# Fitting a nanobody to a helical patch on a MarR regulator

How can a binder cover a small hydrophobic patch while satisfying the polar and charged groups around it? This is the problem posed by a mostly helical site on a MarR family winged helix-turn-helix transcriptional regulator from Lacticaseibacillus. All structures and outcomes described here are computed predictions, and none has been checked by experiment.

Target sequence: MNLGEDDQIVDKIFQVSQSEKNVIHRQLKTFGLNAIQARALNFIADHPGTIQKSLSEHLGKPGATTTNILKVLETSGLIVRRVQETNERQKQLYLSPAGQETAAAVRQIFIEMENRIRSLLAKNEQDLLLRLLDQVQAGLANAQ

Starting nanobody: EVQLVESGGGLVQAGGSLRLSCVASGIIVSDSYMAWYRQPPGNERDWVATIGKGITLYADSVKGRFTVSRDNAKNTLYLQMNSLEPEDTATYYCWDIVRDIWGQGTLVTVSS

Here is the predicted structure of the unmutated complex.
Amino acid sequence: MNLGEDDQIVDKIFQVSQSEKNVIHRQLKTFGLNAIQARALNFIADHPGTIQKSLSEHLGKPGATTTNILKVLETSGLIVRRVQETNERQKQLYLSPAGQETAAAVRQIFIEMENRIRSLLAKNEQDLLLRLLDQVQAGLANAQ
Amino acid sequence: EVQLVESGGGLVQAGGSLRLSCVASGIIVSDSYMAWYRQPPGNERDWVATIGKGITLYADSVKGRFTVSRDNAKNTLYLQMNSLEPEDTATYYCWDIVRDIWGQGTLVTVSS
Repeated sequence: MNLGEDDQIVDKIFQVSQSEKNVIHRQLKTFGLNAIQARALNFIADHPGTIQKSLSEHLGKPGATTTNILKVLETSGLIVRRVQETNERQKQLYLSPAGQETAAAVRQIFIEMENRIRSLLAKNEQDLLLRLLDQVQAGLANAQ
Repeated sequence: EVQLVESGGGLVQAGGSLRLSCVASGIIVSDSYMAWYRQPPGNERDWVATIGKGITLYADSVKGRFTVSRDNAKNTLYLQMNSLEPEDTATYYCWDIVRDIWGQGTLVTVSS
């Protein structure tokens, strides 16, 4: 999307985000995943035995959306759910062996994207960009 | 420098078979996540198969007919295509998924 001249900060942030998203989406699709499913998978990789509520909070999504995400991951053979002995309604989430390997591939995709972006910039430019993006993000969050 | 070079394409009659090769340099195929894609004439690239580190996946349209494999000694990715149909006509590409590097493609034409 181009809302005006190409040197506007809003347009540049949007265009960079879309470029990253397009590449990552194509990469994830070859593993049968979209971006939110990949984030869910990696959260479970980092927190074995977590529950749906924690995942919903991490993803910033309603419980119903998270339930649908988990159904897809389970049907794809990437996660398993186990009943807690003390609470049969709060199933613990774990990666299957296929899920573990898929999560590793997803992590490598994001690491390589990070490396690719960093290779386009000198070290001081990388540090400055991070600080500027943090500043903009904080300002936008504080306005509301 | 990473390079991927496909070969093995050609003209084949429906029901026939072909084996495509993708020779890699600058990476180790056995340590990589690799895919085959195809681009039918006038259409977008479609995913065909994925292979890497205990993962093997196929598009529904090719399951049971195509097999992806690799030869680590030759650093080569293969696509065995059996029971070919005219709808399989496309330029076939190998792809290093994580590095986002494509080969130049090899044309497969399946005649009726």

Numbering runs sequentially along each chain and follows no antibody scheme. In the starting model, the binder surrounds target Phe31 with Tyr33 from its CDR1 loop, Thr50, Ile55 and Leu57 from CDR2, and Ile97 from CDR3. CDR1 and CDR2 also meet the target's acidic Glu101, while CDR3 reaches its Gln27, Arg26 and Arg116.

Every substitution is in the binder, and each mutant is compared with the parent sequence, the best design at that point.

## Tyr33→Trp and Lys53→Asp

Relative to the parent sequence, predicted binding deteriorates sharply with Tyr33→Trp and Lys53→Asp. In the parent, Tyr33 lies against target Phe31 and Ala105 and hydrogen-bonds to Glu101, which binder Lys53 also touches. The mutant cannot be placed reliably, so its contacts are unknown. Tryptophan may be too bulky, and aspartate may repel the glutamate.

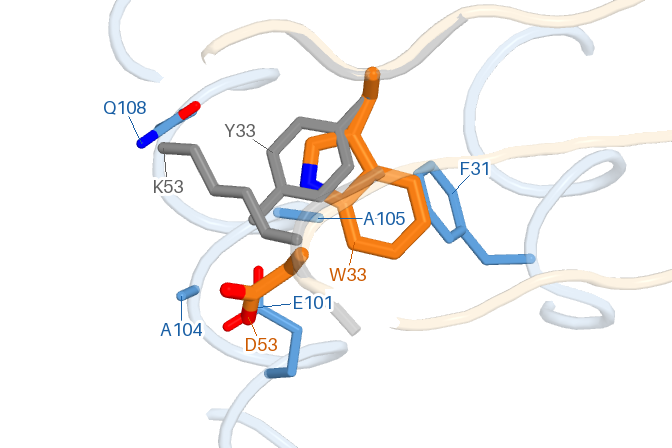
Tyr33→Trp and Lys53→Asp are overlaid on the parent pose near target Phe31, Glu101 and Ala105, with old side chains gray, new ones orange and target residues blue. Dashes in these pictures mark polar contacts in a single prediction; the text goes by what most predictions agree on, which may be fewer bonds.

## Tyr33→Lys, Leu57→Ala and Trp95→Ser

Modelling places Tyr33→Lys, Leu57→Ala and Trp95→Ser far below the parent sequence. Binder Tyr33 and Leu57 normally cover target Phe31, while Trp95 in CDR3 spans target Arg26, Gln27 and Thr30. No dependable complex emerges, plausibly because so much nonpolar surface disappears at once.

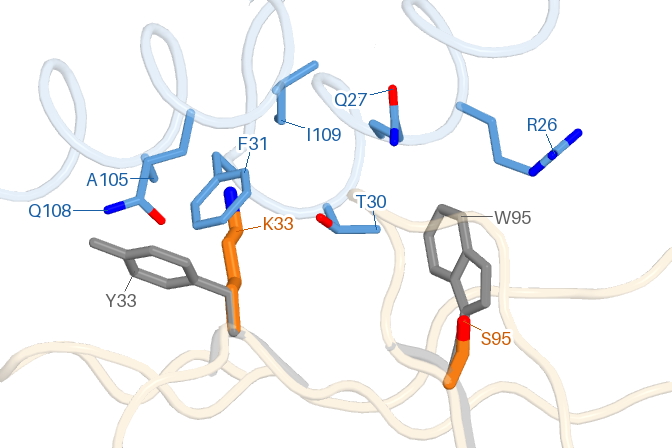
Tyr33→Lys and Trp95→Ser are overlaid on the parent pose beside target Arg26, Gln27, Thr30 and Phe31.

## Gly52→Met, Ile55→Gly and Ile97→Val

The takeaway for Gly52→Met, Ile55→Gly and Ile97→Val is that predicted binding holds roughly steady. Binder positions 55 and 57 lose touch with target Phe31, but Met52 reaches that ring and target Glu101, which glycine only grazed. Val97 keeps its backbone hydrogen bond to target Gln27. Gains and losses may cancel, and the parent is retained.

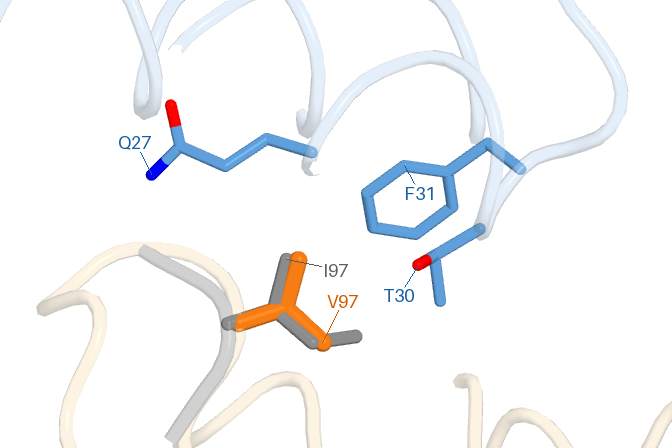
Ile97→Val is shown with target Gln27, Thr30 and Phe31.

## Gly52→Glu and Lys53→Tyr

With Gly52→Glu and Lys53→Tyr, computed binding falls far below the parent's. Both CDR2 positions lie by target Glu101 in the parent. The mutant's placement is uncertain, but adding a negative charge while removing a positive one probably suits this acidic neighbour poorly.

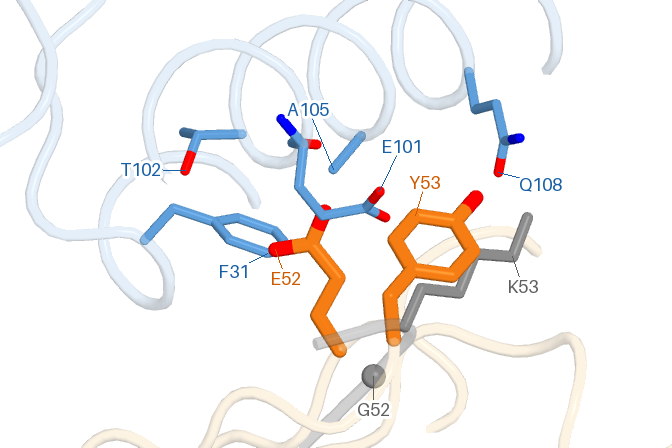
Gly52→Glu and Lys53→Tyr are overlaid on the parent pose near target Phe31, Glu101 and Thr102.

## Tyr33→Phe, Lys53→Arg and Ile97→Val

The prediction puts Tyr33→Phe, Lys53→Arg and Ile97→Val below the parent sequence. Phe33 preserves the ring contacts but lacks the hydroxyl that bonded to target Glu101. The backbone of Arg53 now bonds to that glutamate, Val97 keeps isoleucine's partners, and binder Thr50 slips off target Phe31. Thinner coverage of that ring may contribute to the loss.

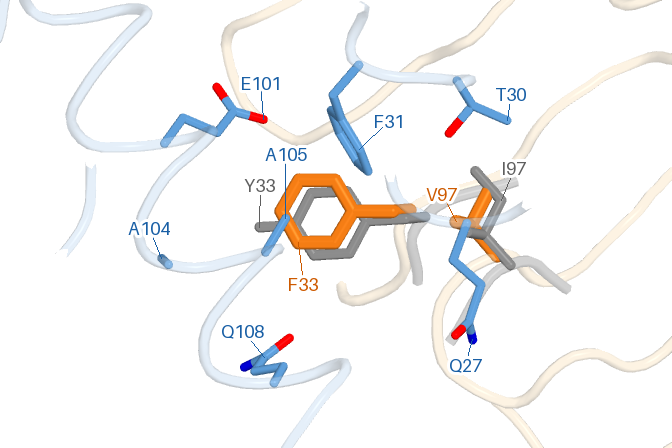
Tyr33→Phe and Ile97→Val are shown with target Gln27, Phe31, Glu101 and Ala105.

## Tyr33→Phe, Lys53→Arg and Gly54→Ile

For Tyr33→Phe, Lys53→Arg and Gly54→Ile, the result is improved predicted binding. Phe33 and Arg53 behave as in the previous mutant. Where Gly54 in CDR2 had no lasting contact, isoleucine rests against target Pro97 and Glu101 and hydrogen-bonds to the latter through its backbone.

This added foothold is a likely source of the gain, although the two mutants also differ at binder position 97. All three substitutions pass into the new parent sequence.

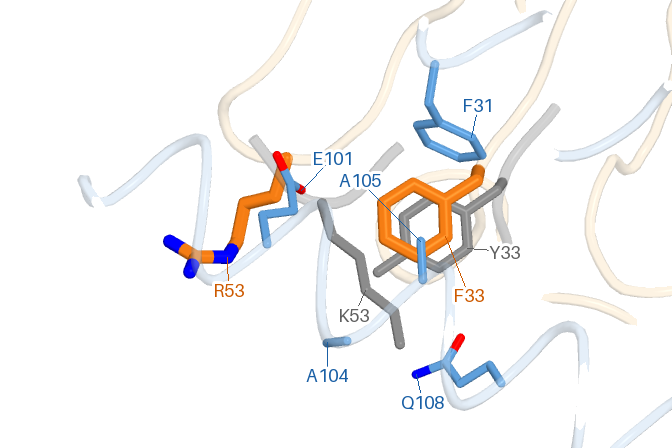
Tyr33→Phe and Lys53→Arg are shown with target Phe31, Glu101 and Ala105.

## Trp95→Tyr, Val98→Tyr and Asp100→Gln

Against the new parent, modelled binding deteriorates greatly with Trp95→Tyr, Val98→Tyr and Asp100→Gln. In the parent's CDR3, Val98 fits against target Gln108, Ile109 and Glu112, and Asp100 forms salt bridges with target Arg26 and Arg116. The mutant yields no trustworthy arrangement. Lost charge pairing, crowding at position 98 and a smaller ring at 95 could each contribute.

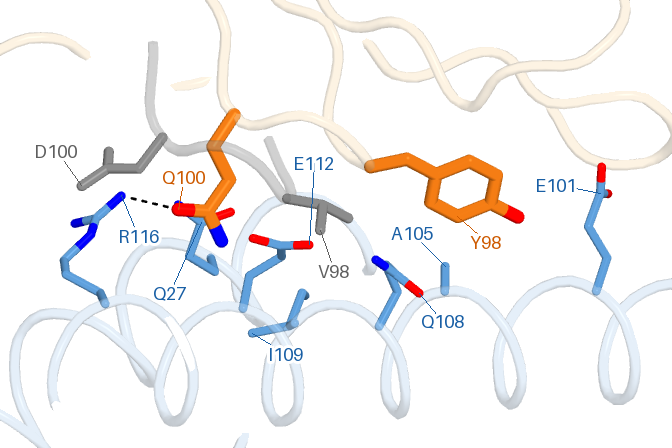
Val98→Tyr and Asp100→Gln are shown with target Gln108, Ile109, Glu112 and Arg116.

## Arg53→Lys, Ile55→Gly and Ile97→Val

Calculation places Arg53→Lys, Ile55→Gly and Ile97→Val far below the parent sequence. The parent's Ile55 touches target Phe31 and Ala98 and, like Arg53, bonds through its backbone to target Glu101. The mutant's contacts cannot be assigned. Glycine may strip away packing and loosen the loop, this time without Met52 to compensate.

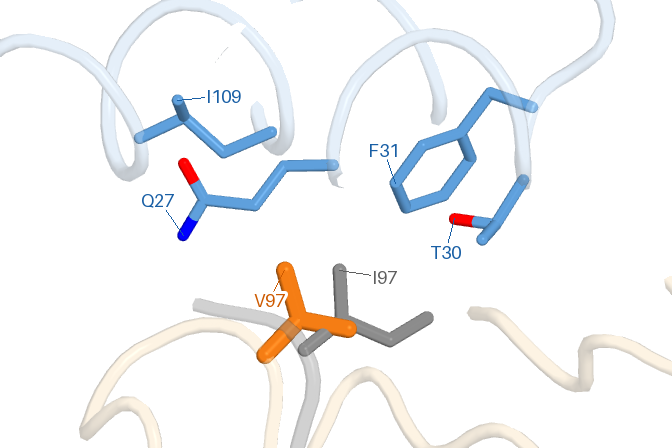
Ile97→Val is overlaid on the parent pose beside target Gln27, Thr30, Phe31 and Ile109.

## Ile55→Arg and Ile97→Val

The takeaway for Ile55→Arg and Ile97→Val is that expected binding stays about level. Arg55 lies along target Leu78 and Ala98 and hydrogen-bonds to target Thr102 and the Phe31 backbone. These polar links may offset the lost packing with target Phe31 and the lost bond to Glu101. Val97 keeps the same partners as before, and neither substitution is carried forward.

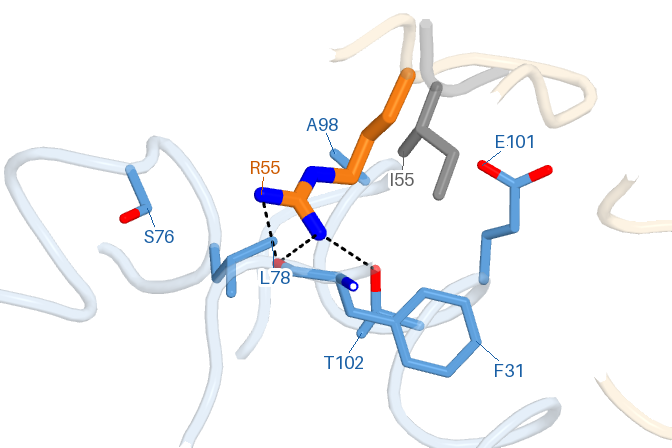
Ile55→Arg is shown with target Phe31, Leu78, Ala98 and Thr102.

## Thr50→Tyr, Gly52→Ala and Ile97→Phe

Relative to the parent, predicted binding drops steeply with Thr50→Tyr, Gly52→Ala and Ile97→Phe. Thr50 normally bonds to the backbone of target Thr30, and Ile97 nestles against target Gln27 and Phe31. Aromatic rings may not fit these spaces, though no reliable model of the mutant is available to confirm it.

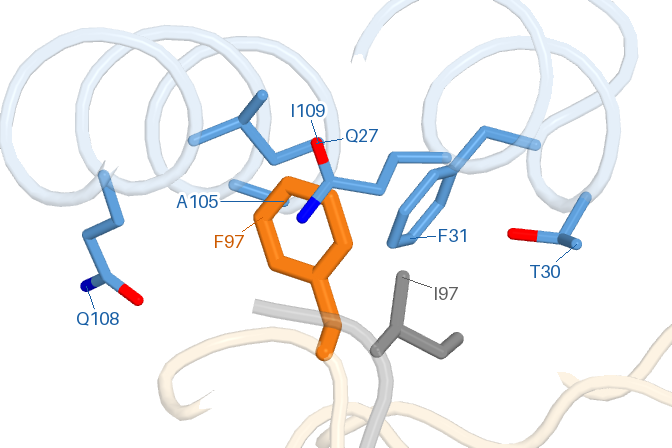
Ile97→Phe is overlaid on the parent pose near target Gln27, Phe31 and Ile109.

## Phe33→Tyr, Ile55→Ala and Ile97→Val

Modelling ranks Phe33→Tyr, Ile55→Ala and Ile97→Val far below the parent sequence. Tyr33 adds a hydrogen bond to the backbone of target Glu101, and Val97 preserves its position's contacts. Ala55, however, loses target Phe31 and Ala98 and only brushes Glu101, with no backbone bond. Shortening this side chain seems the likeliest cause.

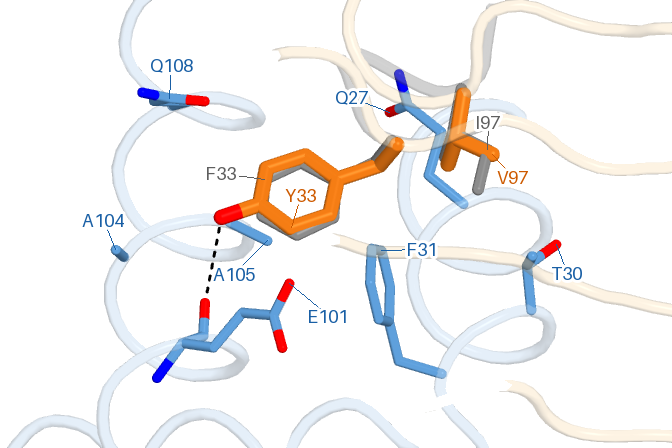
Phe33→Tyr and Ile97→Val are shown with target Gln27, Phe31, Glu101 and Ala105.

## Thr50→Gln, Ile55→Tyr and Trp95→Asn

For Thr50→Gln, Ile55→Tyr and Trp95→Asn, the verdict is much weaker predicted binding. Thr50 and Trp95 both engage target Thr30 in the parent, so replacing them may undo the hold on that helix, while tyrosine may crowd the space by target Ala98. The mutant's geometry is too uncertain to separate these possibilities.

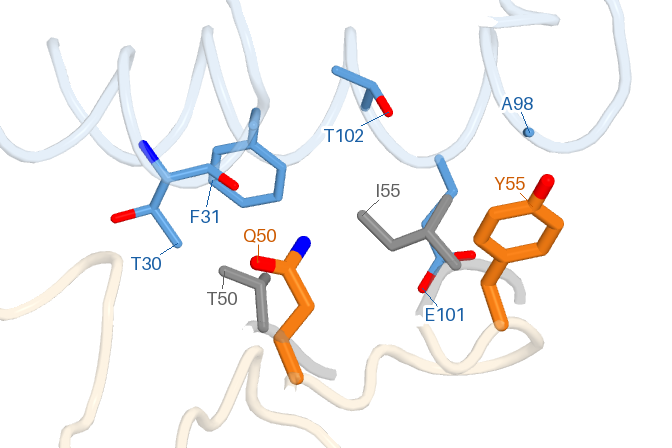
Ile55→Tyr and Thr50→Gln are shown with target Thr30, Phe31, Ala98 and Glu101.

## Phe33→Leu and Asp100→Ser

Compared with the parent, computed binding deteriorates with Phe33→Leu and Asp100→Ser. Leucine touches the same residues as phenylalanine, but serine cannot form the salt bridges to target Arg26 and Arg116. Binder framework residues Tyr37 and Trp102 pick up contacts with Arg26, apparently without making up the difference.

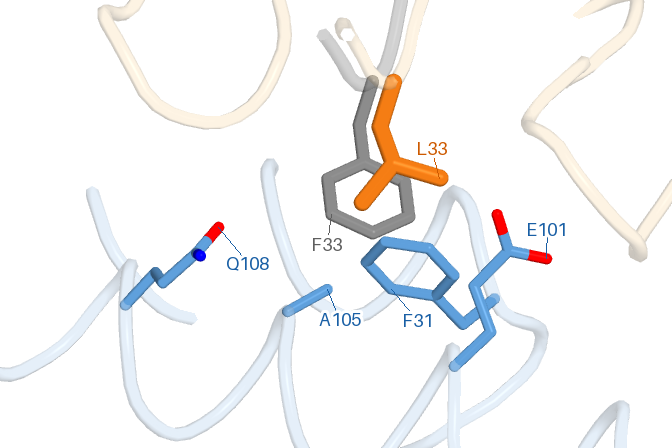
Phe33→Leu is shown with target Phe31, Glu101, Ala105 and Gln108.

## Gly52→Met and Ile55→Gln

The prediction places Gly52→Met and Ile55→Gln above the parent sequence. Met52 again covers target Phe31 and Glu101. Gln55 leaves the ring but keeps its backbone bond to target Glu101, and adds hydrogen bonds to target Glu101, Thr102 and the Ala98 backbone. Nearby, binder Thr50 settles against target Thr30 and Phe31, and binder Tyr37 bonds to Thr30, although Phe33 loses touch with target Glu101.

The pair seems to divide the work, with methionine shielding the ring while glutamine satisfies the polar rim. Both enter the parent sequence.

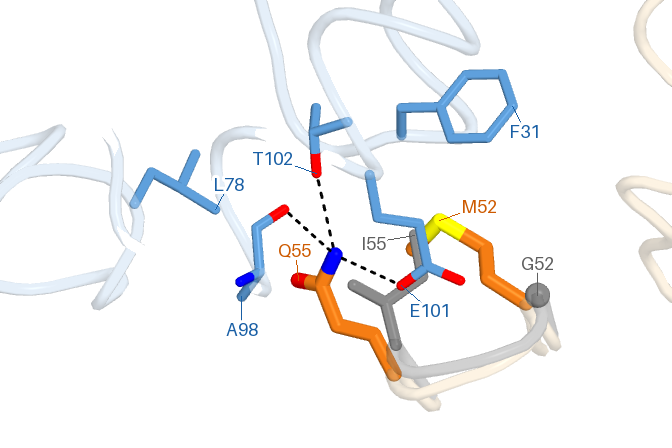
Gly52→Met and Ile55→Gln are shown with target Phe31, Ala98, Glu101 and Thr102.

## Phe33→Leu and Ile97→Leu

The takeaway for Phe33→Leu and Ile97→Leu is that predicted binding deteriorates severely. Leu33 keeps target Ala105 but no longer reaches Phe31. Leu97 gains target Ile109, yet binder Tyr37 and Thr50 lose their hydrogen bonds to target Thr30. Even conservative changes of shape can apparently unsettle neighbouring contacts, and the parent stands.

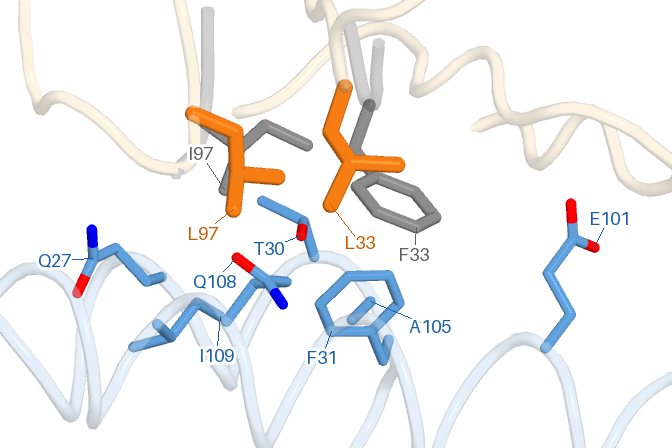
Phe33→Leu and Ile97→Leu are shown with target Thr30, Phe31, Ala105 and Ile109.

## What this target wants from a binder

The best design carries Tyr33→Phe, Gly52→Met, Lys53→Arg, Gly54→Ile and Ile55→Gln. It is predicted to bind far better than the starting nanobody, and its interface is modelled with confidence.

Final sequence: EVQLVESGGGLVQAGGSLRLSCVASGIIVSDSFMAWYRQPPGNERDWVATIMRIQTLYADSVKGRFTVSRDNAKNTLYLQMNSLEPEDTATYYCWDIVRDIWGQGTLVTVSS

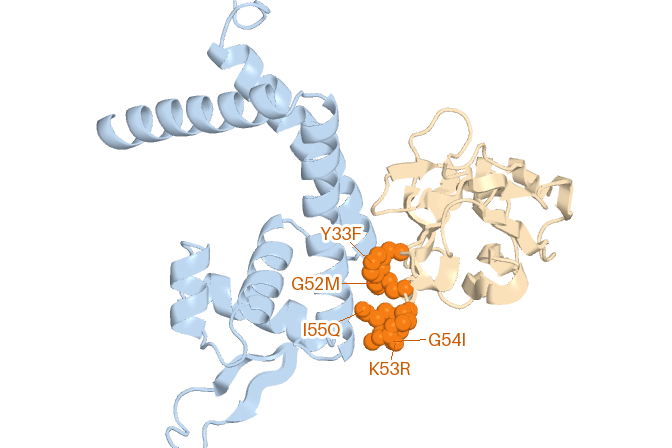
The final complex is shown with the target pale blue, the binder pale orange and the side chains that differ from the start as orange spheres.

The predictions favor hydrophobic cover for target Phe31, supplied by binder Phe33, Met52, Leu57 and Ile97. Beside it, they favor a CDR2 whose backbone at positions 53 to 55 bonds to target Glu101, with isoleucine at 54 against target Pro97 and, alongside Met52, glutamine at 55 reaching target Thr102.

They also favor keeping the binder's compact, polar Thr50 and broad Trp95 at target Thr30, the backbone bonds from Ile97 and Val98 to target Gln27, and acidic Asp100 by target Arg116.

Mutants fare poorly in the models when they put acids near target Glu101, enlarge binder positions 50, 97 or 98, give up the ring at 33, or shrink 55 without compensation. Because every substitution comes in combination, these warnings apply more firmly to the combinations than to any single residue.